# Nanobody mutations at the surface of a Nocardia protein

Our target was a DUF6624 domain-containing protein from Nocardia beijingensis: MPLLRQSVAEGKADRVHLAYLDDRVRTREKRPQVYGTQSLGLGGQICLLPIETLGRVNDRRAELGLPPLKEEDIANAWTIDEILVLSITY

Our starting nanobody, numbered sequentially along the chain, was: EVQLQASGGGLVQAGGSLRLSCAASRSISDLNELGWYRQAPGKQRELVASINFYDILYYPDSVKGRFAISRDNAENTVYLQMNSLKPEDTAVYYCNTWDFRLREFWGQGTQVTVSS

Computed backbone of the complex, before any changes:
Amino acid sequence: MPLLRQSVAEGKADRVHLAYLDDRVRTREKRPQVYGTQSLGLGGQICLLPIETLGRVNDRRAELGLPPLKEEDIANAWTIDEILVLSITY
Amino acid sequence: EVQLQASGGGLVQAGGSLRLSCAASRSISDLNELGWYRQAPGKQRELVASINFYDILYYPDSVKGRFAISRDNAENTVYLQMNSLKPEDTAVYYCNTWDFRLREFWGQGTQVTVSS
Repeated sequence: MPLLRQSVAEGKADRVHLAYLDDRVRTREKRPQVYGTQSLGLGGQICLLPIETLGRVNDRRAELGLPPLKEEDIANAWTIDEILVLSITY
Repeated sequence: EVQLQASGGGLVQAGGSLRLSCAASRSISDLNELGWYRQAPGKQRELVASINFYDILYYPDSVKGRFAISRDNAENTVYLQMNSLKPEDTAVYYCNTWDFRLREFWGQGTQVTVSS
């Protein structure tokens, strides 16, 4: 039974790691993240990067055992339009 | 872990220019935000320029139009070009960065002194 419990715990940790990687890939591609694991600083102020399906993000985090995001942090998140407009280069 | 080394400070007359450099011990292309702060004696440390992962820039009004932050990802170096320097720009200048795990790293300061 100890090896089985360790295998289950390692499986959950792998899912959390993959969730962080998925959000990281999405933010590098300037696409909304799924789990709200990525933030971006500007002028020393840190806000969440854009999140897909805002009303369901805390349900998806709960499935992984992640603590819920605060509603004020969700409300202050970057919008995808802000990222696309501000990051345009010539 | 990121180690930062700031350099390029010195003594300059008002109206002059200086370029500060901040060399990083690893790639800066994946860092969240890189910034320059300054602290004058008896004052709080203040941000004077930042550049984030998407190359979005920030400057406070006190330096906007005079200071320019840039980075060279190939050299793992962040720069601060300071033009039209004033005596009130006299301070110790620090570079810092955040990674995407929100861990913060600071360099040692470099002194900038602007004589009137």

Every structure and binding effect here was computed, and nothing was measured.

## 1. F100D

We began in CDR3, where the binder's F100 rested against target R24. The F100D mutant showed better predicted binding and became the current lead. The aspartate formed a salt bridge with R24, so complementing the arginine's charge probably served better than covering it with a ring.

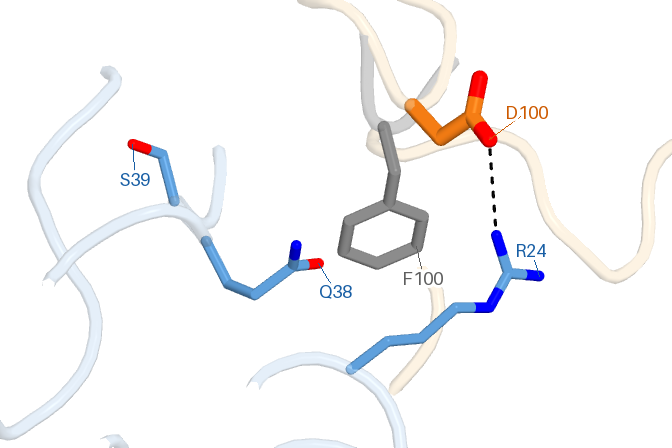
F100D beside target R24, Q38 and S39, with the old side chain gray, the new one orange and target residues blue. Only one of the repeated predictions is pictured each time, with dashes for its possible hydrogen bonds; the description keeps to bonds found in a majority of the models.

## 2. E33T/L102H

In CDR1, E33 lay against target G41 and L42 and hydrogen-bonded to the G43 and G44 backbone; in CDR3, L102 touched target S39 and I46. Versus the current lead, E33T/L102H was predicted to bind worse. Threonine only grazed G41, while histidine hydrogen-bonded to S39 but left I46. Either mutation could have been responsible.

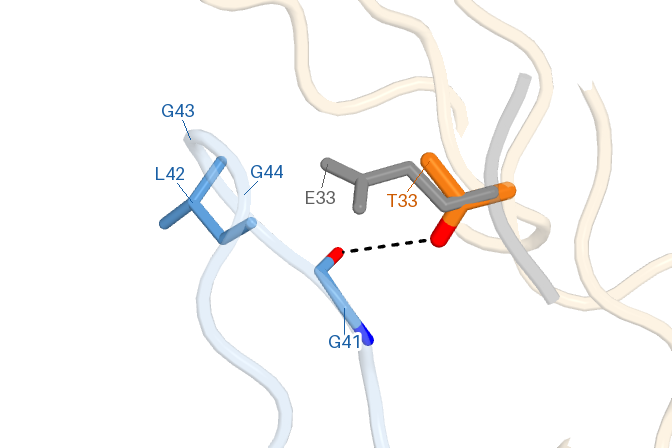
E33T with target G41, L42, G43 and G44.

## 3. E33Y/Y58L

Next, E33 changed along with CDR2's Y58, which leaned on target G43. For this mutant, predicted affinity improved, and E33Y/Y58L joined F100D in the current lead. Y33 lay against G41, giving up the glutamate's hydrogen bonds, while L58 reached target L42 and Y90. The binder's N32 also rearranged its bonds to target S39 and G41. Better hydrophobic packing may explain the gain, though neither mutation was tested alone.

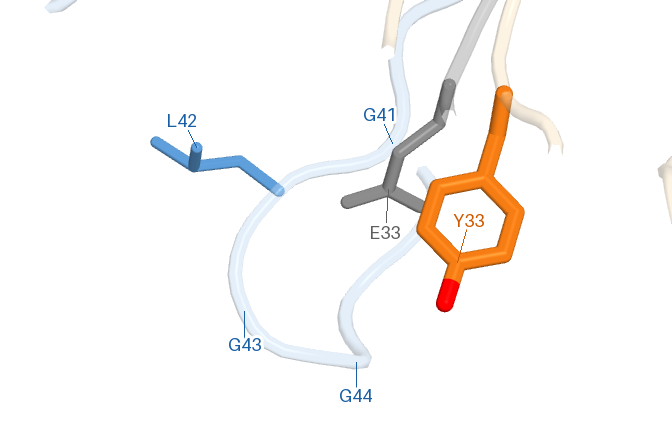
E33Y with target G41, L42, G43 and G44.

## 4. W98L

Back in CDR3, W98 sat against target I46. With W98L, modelled binding appeared greatly diminished. No reliable pose emerged, suggesting that the broad indole supplied packing or loop support that leucine could not.

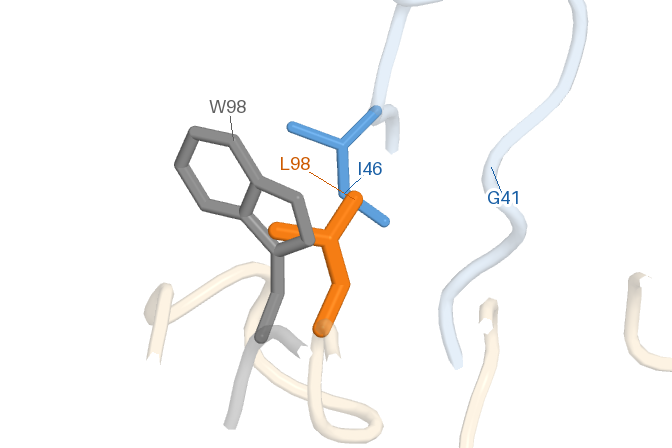
W98L overlaid on the earlier pose, with target G41 and I46.

## 5. F53D/D99S

CDR2's F53 lay across target R24, T27 and R28, whereas CDR3's D99 only brushed target S39. The F53D/D99S mutant showed far poorer predicted binding, with no dependable pose. An acid beside arginines sounds attractive, but ring packing may have mattered more, or D99 may have supported its loop.

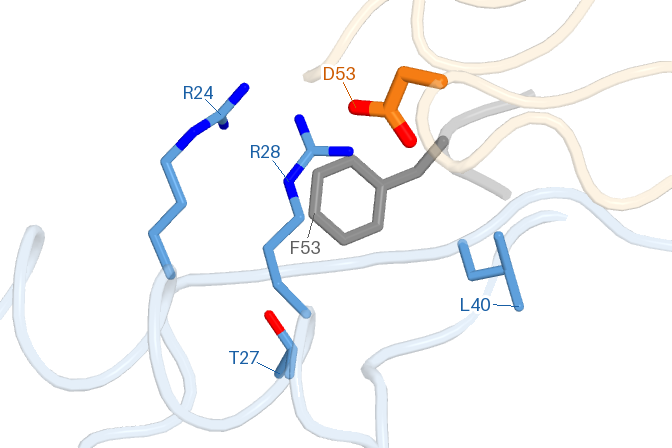
F53D with target R24, T27, R28 and L40.

## 6. F53E/D99S

Now F53, on that same target helix, became the longer glutamate, again with D99S. Versus the current lead, this pair was predicted to bind much worse. Its placement was uncertain, so extra reach brought no evident rescue.

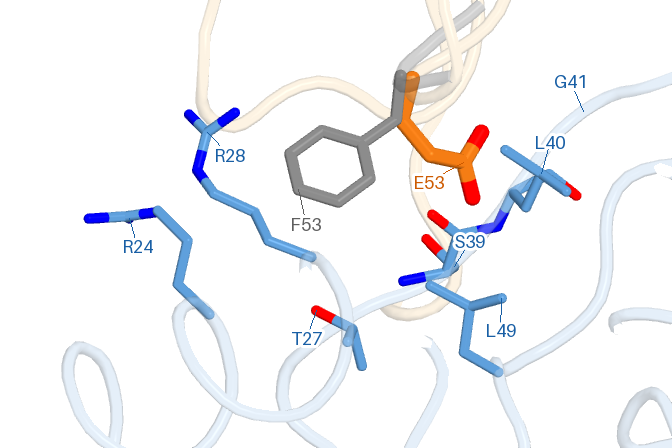
F53E overlaid on the earlier pose, with target R24, T27, R28 and neighbors.

## 7. Y54A

Consider CDR2's Y54, which hydrogen-bonded to the target's T27 backbone and nestled among K30, L40, L49 and I83. For the Y54A mutant, predicted affinity declined steeply. No convincing complex formed, presumably because a methyl group could neither fill that space nor make the bond.

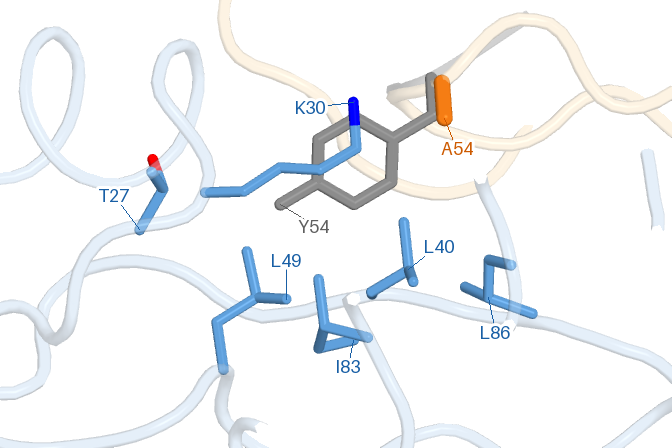
Y54A overlaid on the earlier pose, with target T27, K30, L40, L49, I83 and L86.

## 8. F53Q/D99T

Here neutral, polar residues replaced both F53, beside the target's arginines, and the lightly engaged D99. With F53Q/D99T, modelled binding appeared severely diminished, and the pose was unresolved. Added negative charge at 53 therefore could not explain all these losses, although the two positions remained confounded.

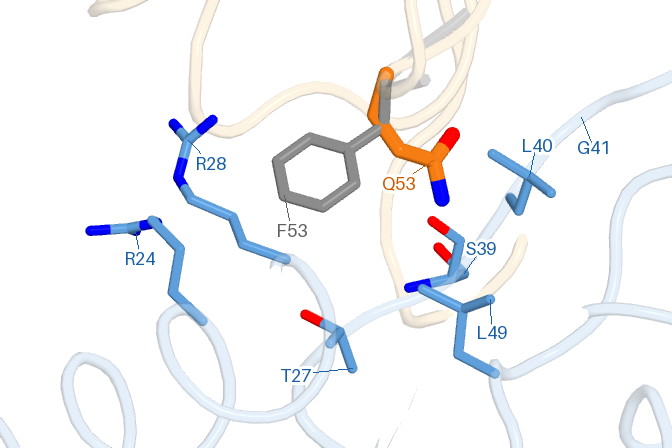
F53Q overlaid on the earlier pose, with target R24, T27, R28 and neighbors.

## 9. Y54W

What about a larger ring for Y54, the partner of target T27? The Y54W mutant showed much poorer predicted binding. Tryptophan still touched target K30, L40, L49 and I83, but the T27 hydrogen bond disappeared, and binder I56 lost target L86. The site apparently needed tyrosine's hydroxyl, its shape, or both.

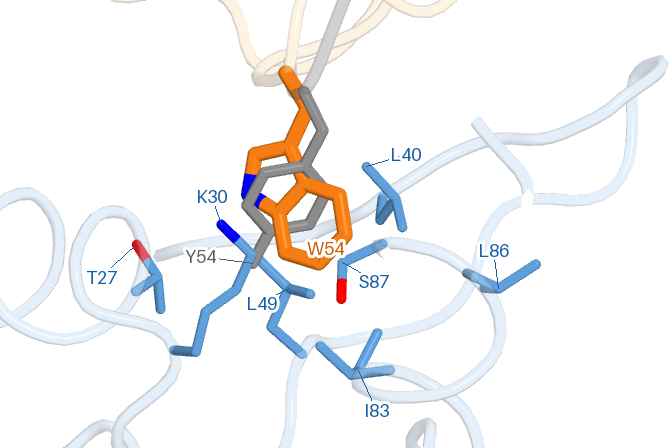
Y54W with target T27, K30, L40, L49, I83, L86 and S87.

## 10. L102G

In the current lead, L102 now rested on target L48 and D73. Against that lead, L102G was predicted to bind far worse. Glycine held no lasting contact, and binder N32 and D100 lost their hydrogen bonds to target S39 and Y20, respectively. Perhaps leucine had also steadied CDR3.

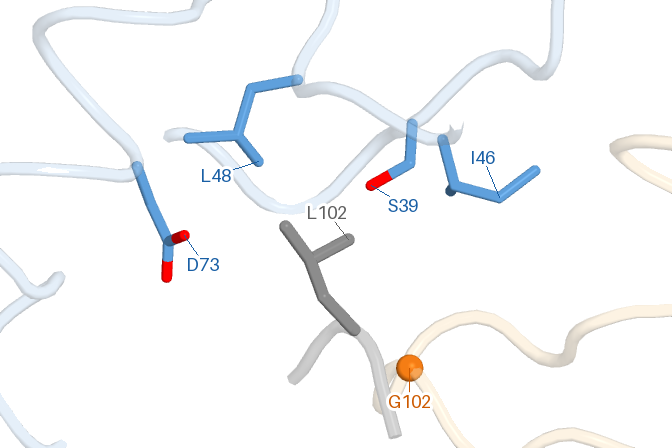
L102G with target S39, I46, L48 and D73.

## 11. S29W/F53D

CDR1's S29 hydrogen-bonded through its backbone to target R28, which F53 also touched. For S29W/F53D, predicted affinity fell sharply, leaving no credible pose. D99 was intact this time, which cast more suspicion on F53D, though the bulky tryptophan could also have interfered.

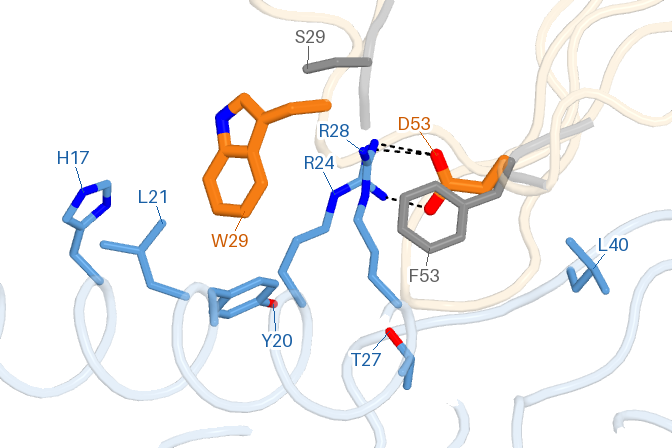
S29W/F53D with target R24, T27, R28 and neighbors.

## 12. Y54V/L102K

This mutant changed both Y54, bonded to target T27, and L102, against target L48 and D73. With Y54V/L102K, modelled binding appeared drastically diminished. Lysine might have paired with D73, but there was no trustworthy pose to show it. Both positions had already proved sensitive alone.

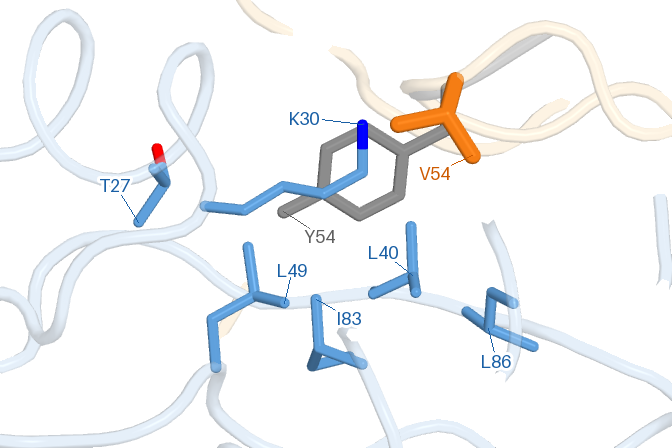
Y54V overlaid on the earlier pose, with target T27, K30, L40, L49, I83 and L86.

## 13. S29L/Y54L

Leucines then replaced S29, next to target R28, and Y54, in its largely hydrophobic niche. The mutant showed far poorer predicted binding and no settled pose. Leucine lacks tyrosine's ring and hydroxyl, a plausible cause, but S29L may have contributed.

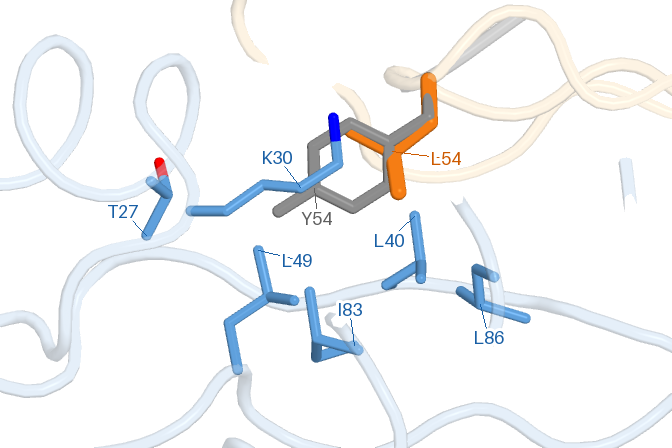
Y54L overlaid on the earlier pose, with target T27, K30, L40, L49, I83 and L86.

## 14. L102T

We returned to L102 and its target partners, L48 and D73. Versus the current lead, L102T was predicted to bind worse, though the drop was smaller than with glycine. Threonine made no persistent contact and was probably too short or too polar.

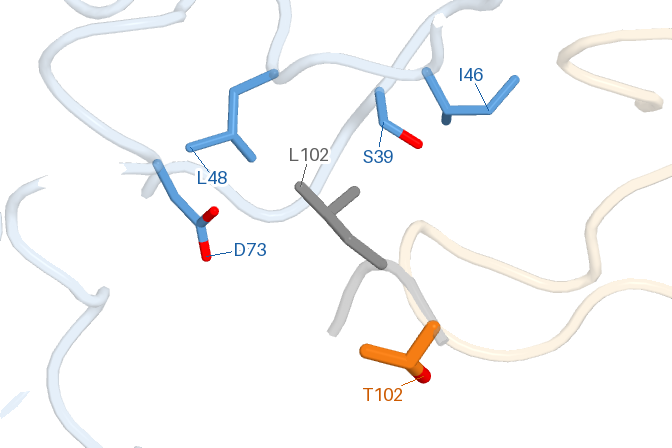
L102T with target S39, I46, L48 and D73.

## 15. L102F

The same leucine, facing target L48 and D73, next became aromatic. For L102F, predicted affinity declined. The ring kept both partners and added target S39, I46 and C47, but binder L58 lost target Y90 and D100 lost its packing against Y20. Extra bulk may have shifted the fit elsewhere.

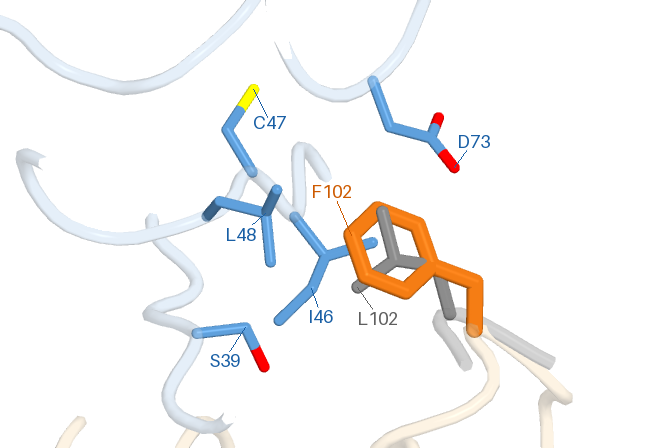
L102F with target S39, I46, C47, L48 and D73.

## 16. D100N

In the current lead's model, D100 touched and hydrogen-bonded to target Y20, having left its earlier partner R24. With D100N, computed binding appeared strongly diminished. Asparagine lost Y20 and merely skimmed target T37. Since the two side chains are similar in size, the carboxylate itself probably mattered.

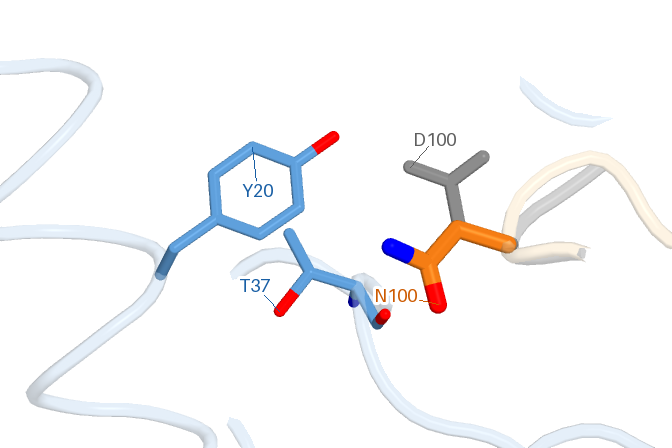
D100N with target Y20 and T37.

## 17. F53L/I56M

Within CDR2, F53 covered target R24, T27 and R28, while I56 touched L42, L86 and Y90. The F53L/I56M mutant showed essentially unchanged predicted binding, so the current lead stayed. Leucine only grazed target L40 and L49, and methionine exchanged L42 for S87. The ring at 53 was thus dispensable here, perhaps because the position stayed nonpolar or methionine compensated.

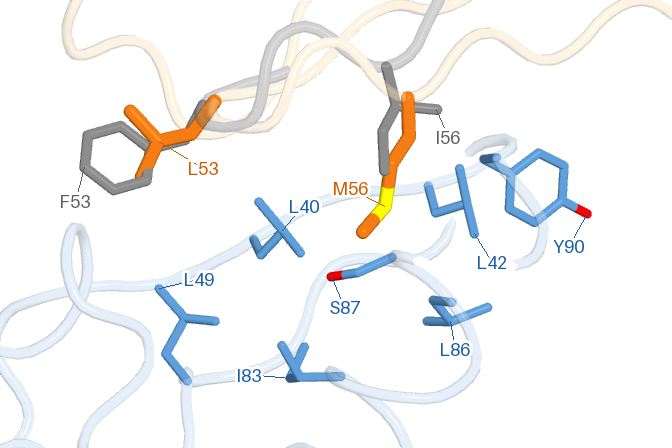
F53L/I56M with target L40, L42, L49, I83, L86, S87 and Y90.

## 18. S29L/D100F

Here S29, bonded to target R28, became leucine, and D100, bonded to target Y20, reverted to phenylalanine. Versus the current lead, the pair was predicted to bind much worse, with no reliable pose. That fitted a preference for aspartate at 100, although S29L was never tested alone.

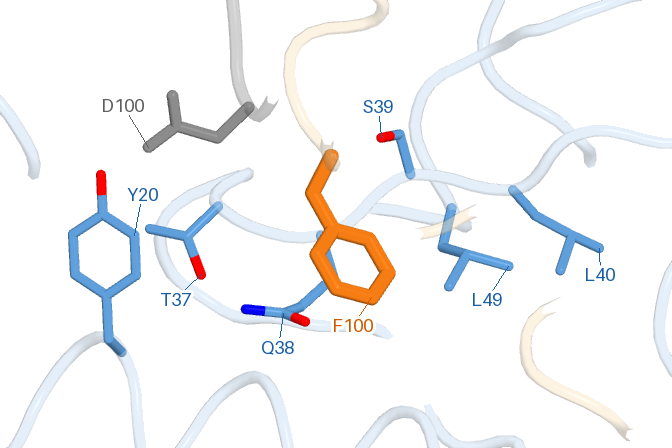
D100F overlaid on the earlier pose, with target Y20, T37 and neighbors.

## What this target wants

The best design carried E33Y/Y58L/F100D and was predicted to bind better than the starting nanobody, with moderate confidence in its interface.

Its sequence was: EVQLQASGGGLVQAGGSLRLSCAASRSISDLNYLGWYRQAPGKQRELVASINFYDILLYPDSVKGRFAISRDNAENTVYLQMNSLKPEDTAVYYCNTWDDRLREFWGQGTQVTVSS

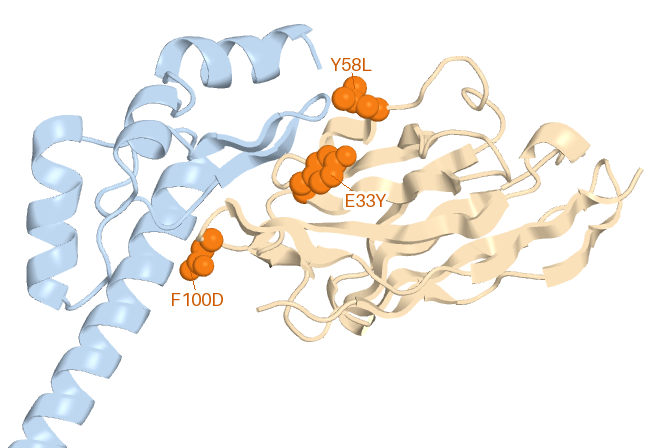
The final complex, with the target pale blue, the binder pale orange and side chains that differ from the start as orange spheres.

So what did the predictions favor? In CDR2, they favored tyrosine at 54, bonded to the target's T27 backbone, and nonpolar residues at 53, 56 and 58, the latter two facing the patch around target L42, L86 and Y90. In CDR1, Y33 was favored together with L58, while the unmutated D30 and N32 supplied polar links to target R24, S39 and G41.

In CDR3, they favored tryptophan at 98 against target I46, aspartate at 100 near Y20 and R24, and leucine's intermediate size at 102 against L48.

They argued against replacing Y54, shrinking W98, neutralizing D100, or making L102 smaller or bulkier. Polar residues at 53, bulky ones at 29 and replacements for D99 also looked risky, though these were only seen in paired mutations.